# Side-chain swaps in a minibinder against AlbC

The target is the putative ABC transporter ATP-binding protein AlbC, from Bacillales.

Target sequence: MSILDIHDVSVWYERDNVILEQVDLHLEKGAVYGLLGVNGAGKTTLINTLTGVNRNFSGRFTLCGIEAEAGMPQKTSDQLKTHRYFAADYPLLFTEITAKDYVSFVHSLYQKDFSEQQFASLAEAFHFSKYINRRISELSLGNRQKVVLMTGLLLRAPLFILDEPLVGLDVESIEVFYQKMREYCEAGGTILFSSHLLDVVQRFCDYAAILHNKQIQKVIPIGEETDLRREFFEVIGHE

Starting binder: NKKIIYILKKMDKEAKRDKKKIDDDDKELQKIVKELIKALEKIIKKIENGDEPTVFEYNELLFTIEKYEREIRKKQ

Computed backbone of the complex, before any changes:
Amino acid sequence: MSILDIHDVSVWYERDNVILEQVDLHLEKGAVYGLLGVNGAGKTTLINTLTGVNRNFSGRFTLCGIEAEAGMPQKTSDQLKTHRYFAADYPLLFTEITAKDYVSFVHSLYQKDFSEQQFASLAEAFHFSKYINRRISELSLGNRQKVVLMTGLLLRAPLFILDEPLVGLDVESIEVFYQKMREYCEAGGTILFSSHLLDVVQRFCDYAAILHNKQIQKVIPIGEETDLRREFFEVIGHE
Amino acid sequence: NKKIIYILKKMDKEAKRDKKKIDDDDKELQKIVKELIKALEKIIKKIENGDEPTVFEYNELLFTIEKYEREIRKKQ
């Protein structure tokens, strides 16, 4: 069952500066997809296009049955926003409110009820309980990242999008997030996260979508026998 | 509710402080932070008047927050 279909999408930021060219990508519900590519390959550009930040694109994509293209009506854009949540690596704004206030506020933006009980349980799992009433400015970068991750896990949007999500997390917190990603997908959610790290994608994802030379070159199912490093080298070495 | 307006007012204060720090020559970031403040104040005034902000108003704020954060991240 498909959640996201990207059809013939090309993306630019400025006139004569094409960043992505004729991208096709298909995501199934209930899986973790890794968008794998070197820094500068266009991973963030693709995410910005899917989330509506960049509107300089041709082609179309469909999210949860809602078709999007450049120049789409505001009503369509509003519908798309309720079907995905994008988490940057950590919050840059609103650092003078507490972590709990931040999570609660984002629920309000998405018109979702905030459960203090569910947040407390998730915070316990992340060893974050003593920080829930701390101002974000007082948190380490790793703890700021946990705030963003917990927000997305609690919102339960059909598509959860992350850009390089594990930077700044310790090993124990990475393990917690991995378990929570599995639970998210078992409940019918889909996760798309960008990474330039082969080992991260191999360990955490069900599929790797390799972004190289402005296109998704290959989508690889990841299983016990998969050697993602070899597959990635074959794609970029063919160049 | 009372908690939401408290958060919005803190965010408005923080955005205004950020605006003072932005290079006058950075016209795109100046424009975005002004849009953010406008979106925040629109919602604050509506809640203070006893009205509930529309879906459109919340989405405008969300979009502006996302836009601002991505623009700031480019400069890091």

Every structure and binding outcome here comes from prediction rather than measurement.

## I4Y

Q: The binder's I4, on helix 1, only grazes target S108. What's the predicted binding verdict on I4Y?

A: Indifferent: no real change, so I4 stays. Tyrosine hydrogen-bonds to target S104 and rests against S104, F105 and S108, but the added contacts bring no evident benefit.

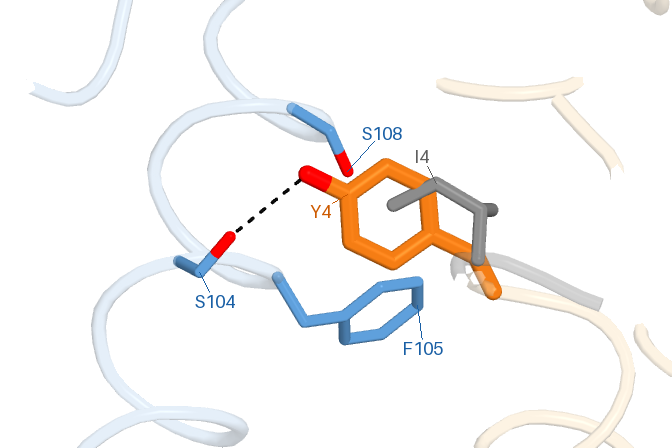
I4Y beside target S104, F105 and S108, with the old side chain gray, the new one orange and target residues blue. In every panel, a dashed line is a polar contact in that particular model; the text counts only contacts that most of the models share.

## L36F

Q: On binder helix 2, L36 brushes target L93 and F94. Does L36F undermine what the running best already does well?

A: Yes, predicted binding weakens. Phenylalanine settles against target L93, but its ring may be too bulky for this spot.

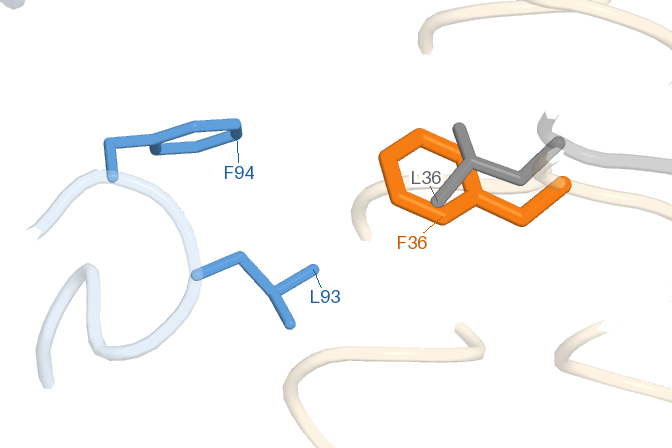
L36F beside target L93 and F94.

## I7N

Q: The binder's I7, on helix 1, lies against target I97, D101 and F105. How does binding shift, if at all, with I7N?

A: It isn't predicted to shift, and I7 stays. Asparagine keeps only the contact with target D101. New packing elsewhere, on target L92, L93 and F94, may compensate.

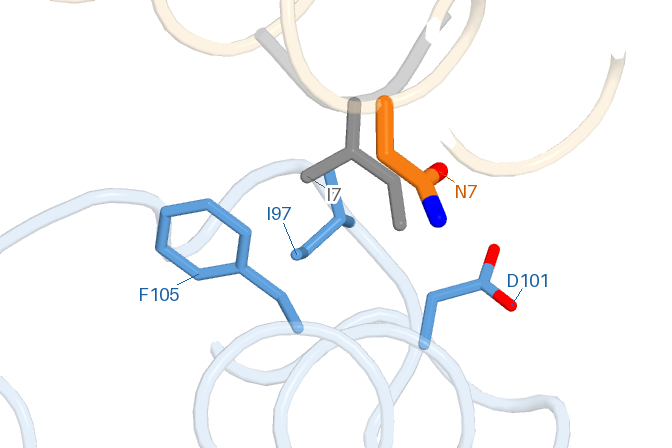
I7N near target I97, D101 and F105.

## N59F

Q: On binder helix 3, N59 touches and hydrogen-bonds to target D78 and K81. Is N59F a gain-of-affinity swap?

A: No, it reduces predicted affinity. Phenylalanine keeps target K81 and reaches T82 and Y110, but loses D78. Other contacts go too, including the salt bridge from binder R73 to target D89, so the rigid ring may unsettle the wider fit.

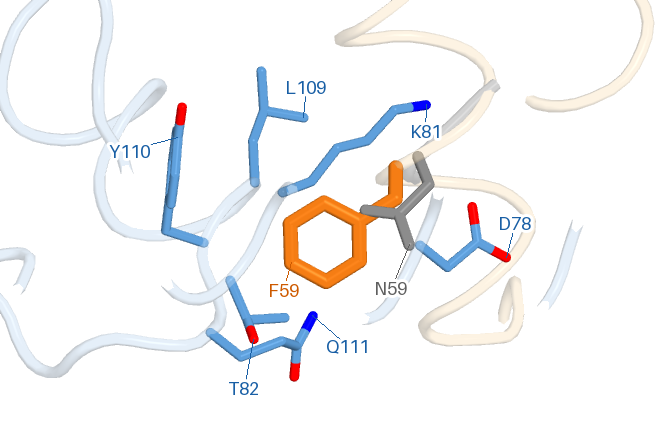
N59F among target D78, K81, T82 and Y110.

## E14R

Q: The binder's E14, on helix 1, hydrogen-bonds to the target loop at F94 and T95. What's the verdict on E14R?

A: No real change in predicted binding, so E14 stays. Arginine hydrogen-bonds to target T95 and the L92 backbone and leans on L93, apparently trading one hold on the loop for another.

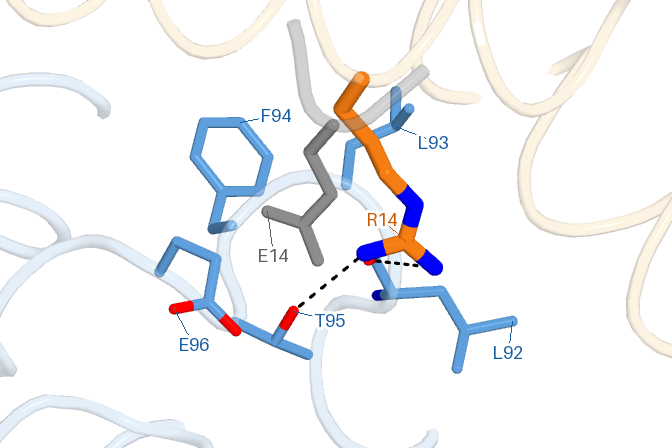
E14R along the target loop from L92 to E96.

## Y58V

Q: On binder helix 3, Y58 lightly touches target S108, L109 and Q111. Does Y58V undermine the running best?

A: Yes, this candidate is predicted to bind less well. It cannot be placed reliably on the target, so there are no contacts to explain the loss.

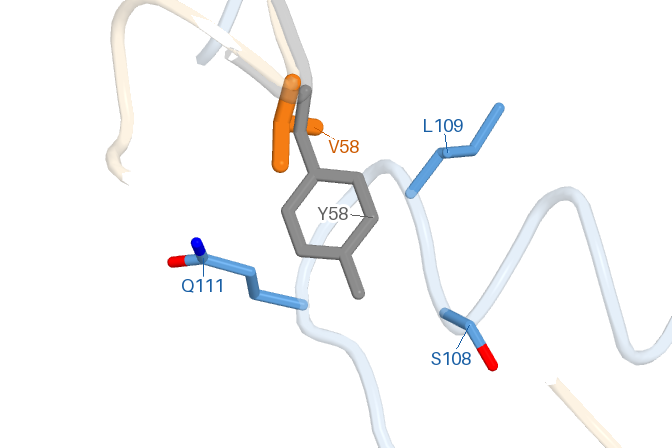
Y58V with target S108, L109 and Q111.

## E66D/R70K

Q: On binder helix 3, E66 forms a salt bridge with target R84, while R70 hydrogen-bonds to target N48 and T51 and lies against V53 and F86. How does binding shift with E66D/R70K?

A: The prediction shifts downward. Aspartate makes no lasting contact, and lysine only skims target N48 and V53. Both charges are preserved, so lost reach is a likely cause, though neither swap can be blamed alone.

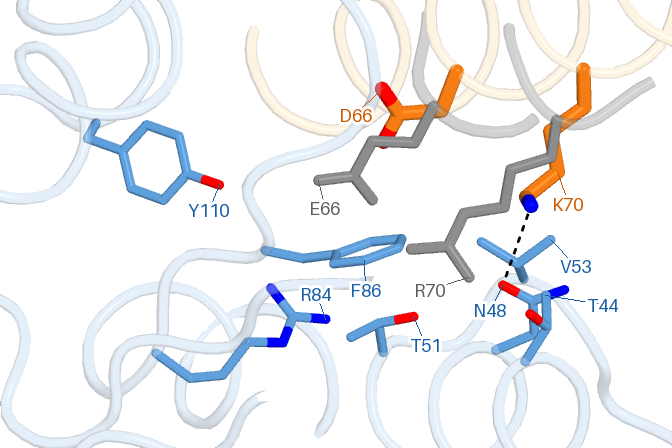
E66D/R70K with target N48, T51, V53, R84 and F86.

## K10Y/R17F

Q: On binder helix 1, K10 touches target I97 and hydrogen-bonds to the backbone of E96, a residue that binder R17 just grazes. Does K10Y/R17F gain affinity?

A: No, predicted affinity is about the same, and neither swap is kept. Tyrosine spreads along the target loop from F94 to I97, while phenylalanine finds no steady partner. Binder E14 and I65 lose contacts with that loop, perhaps cancelling any gain.

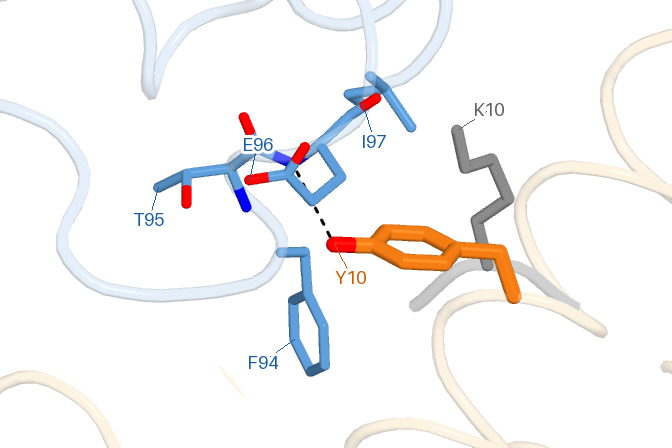
K10Y beside target F94, T95, E96 and I97.

## K3N

Q: The binder's K3, on helix 1, forms a salt bridge with target D101. What's the binding verdict on K3N?

A: Indifferent in the prediction, so K3 stays. Asparagine hardly reaches target D101, suggesting that this bridge contributes little, as is common for charge pairs exposed to water.

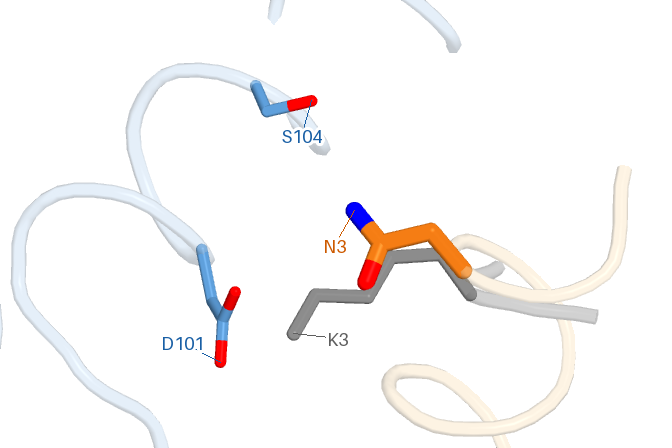
K3N near target D101 and S104.

## R70Y

Q: Binder R70 hydrogen-bonds to target N48 and T51 and rests on V53 and F86. Does R70Y undermine what the running best does well?

A: No, it builds on it: predicted binding improves, and this candidate becomes the running best. Tyrosine sits against target N48 and V53 without the old hydrogen bonds. A ring may cover this patch more cheaply than arginine or lysine, whose charges are costly to pull out of water.

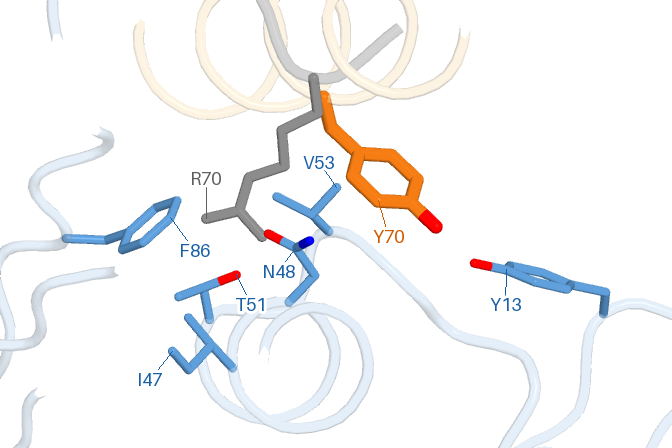
R70Y among target N48, T51, V53 and F86.

## M11I

Q: The binder's M11, on helix 1, nestles against target F94 and F105. Which way does binding move, if at all, with M11I?

A: Upward in the prediction, so M11I joins R70Y in the running best. Isoleucine keeps both aromatic partners and adds target L93. Its branched, less flexible side chain probably fits this hydrophobic patch more snugly.

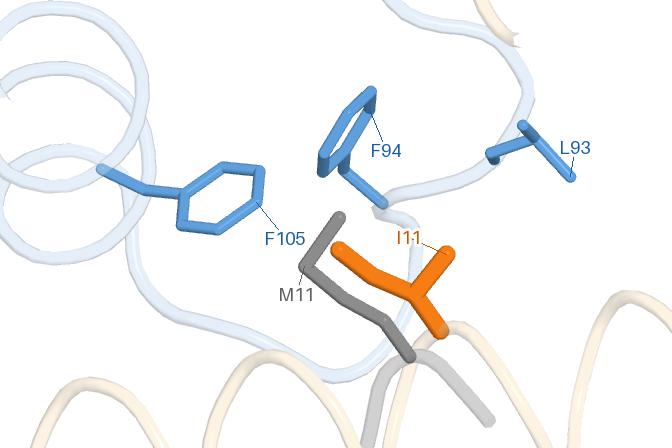
M11I beside target L93, F94 and F105.

## E69G

Q: On binder helix 3, E69 touches target L92 and hydrogen-bonds to its backbone. Is E69G a gain-of-affinity swap?

A: No, computed affinity is essentially unchanged, and E69 stays. Glycine merely brushes target L93. Either the glutamate matters little, or new contacts from helix 1 to target E96, I97 and F105 make up for it.

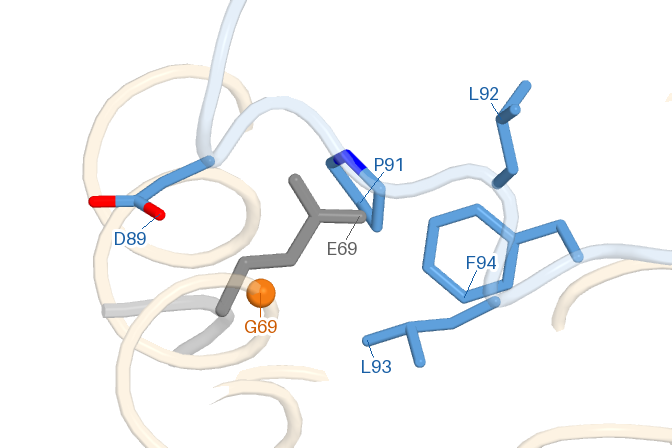
E69G near target P91, L92 and L93.

## I7F

Q: Binder I7 still lies against target I97, D101 and F105. What's the verdict on I7F?

A: Strongly unfavorable: predicted binding is much weaker. Phenylalanine has the same partners, but binder I11 and L36 lose target L93, and binder E14 no longer packs against target T95. The larger ring may wedge the binder away from that loop.

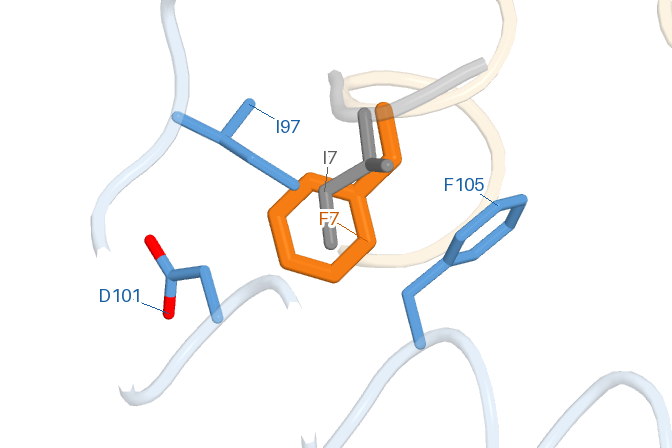
I7F beside target I97, D101 and F105.

## I7M/E14F

Q: Binder I7 touches target I97, D101 and F105, while binder E14 now rests on target L93 and hydrogen-bonds to T95. Does I7M/E14F undermine the running best?

A: Yes, predicted binding falls sharply. Methionine keeps the partners of isoleucine, but phenylalanine touches only target E96 and makes no hydrogen bonds. The lost polar grip, a poorer fit at position 7, or both could be responsible.

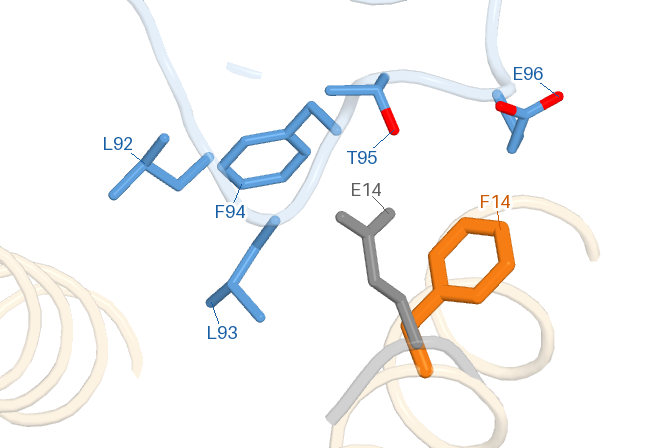
E14F with target L93, T95 and E96.

## L8D/E14D

Q: On binder helix 1, L8 leans on target F105, and E14 holds target L93 and T95. How does binding shift with L8D/E14D?

A: It is predicted to shift downward. Binder D14 hydrogen-bonds to the target backbone from F94 to E96, but binder D8 scarcely meets target F105. A charge beside that hydrophobic ring is a plausible cause, though the paired swaps leave this unproven.

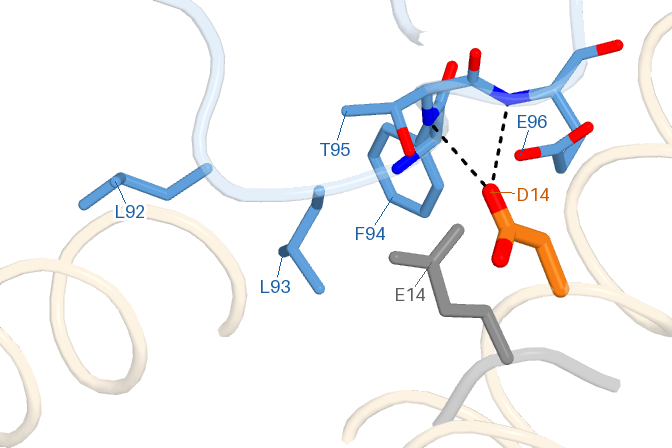
E14D beside target F94, T95 and E96.

## Y6R/N59M

Q: The binder's Y6, on helix 1, grazes target E96 and D101, while binder N59 sits against target D78 and K81. Does Y6R/N59M gain affinity?

A: Yes, predicted affinity improves, and both swaps enter the running best. Arginine has no stable target contact, while methionine lies against target K81, T82, L109 and Y110. The backbone of binder P53 also gains a hydrogen bond to target Q111. Flexible methionine may fit where rigid phenylalanine struggles, but the credit belongs to the pair.

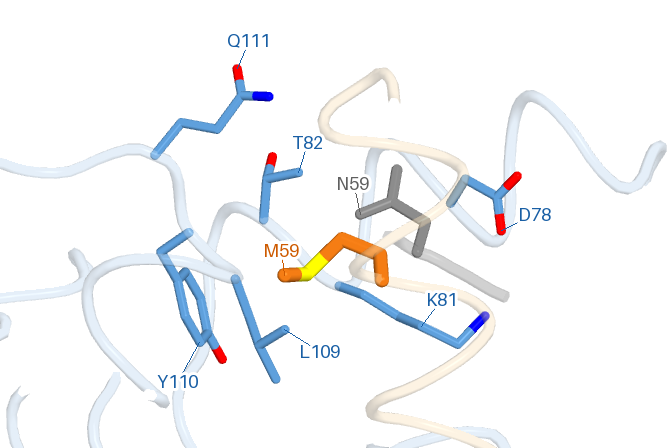
N59M among target K81, T82, L109 and Y110.

## Y6R/M11I/N59M/R70Y together

The best design overall carries these four swaps. It is predicted to bind far better than the start, with a confidently modelled interface.

Final binder: NKKIIRILKKIDKEAKRDKKKIDDDDKELQKIVKELIKALEKIIKKIENGDEPTVFEYMELLFTIEKYEYEIRKKQ

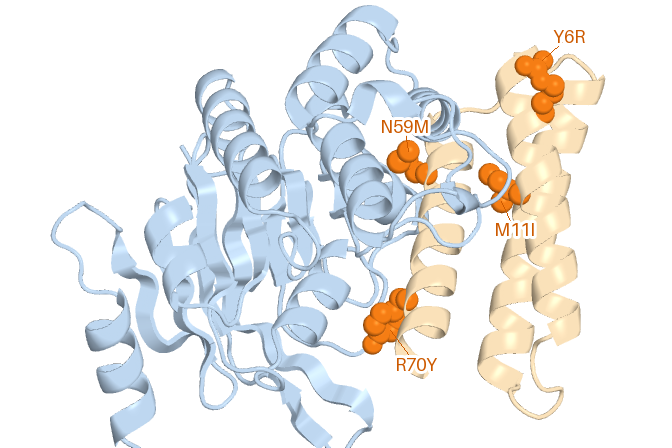
The whole final complex, with the target pale blue, the binder pale orange and the side chains that differ from the start as orange spheres.

## What AlbC wants from a binder

The predictions favor compact hydrophobic side chains on binder helix 1, with I7, L8 and I11 covering target L93, F94, I97 and F105. Position 7 tolerates asparagine but not phenylalanine. Position 14 appears to need a hydrogen-bonding partner for the loop around target T95, and either glutamate or arginine serves.

On binder helix 3, they favor tyrosine at 70 against target N48 and V53, the original tyrosine at 58, and methionine at 59 (tested only with Y6R) against target K81, T82, L109 and Y110. The best design also keeps salt bridges from binder E66 and R73 to target R84 and D89.

The predictions argue against phenylalanine at binder positions 7, 36 and 59, valine at 58, and the pairs E66D/R70K, I7M/E14F and L8D/E14D. Extra contacts alone, as with I4Y, do not ensure better predicted binding: a side chain seems to help most when it fits without dislodging its neighbors.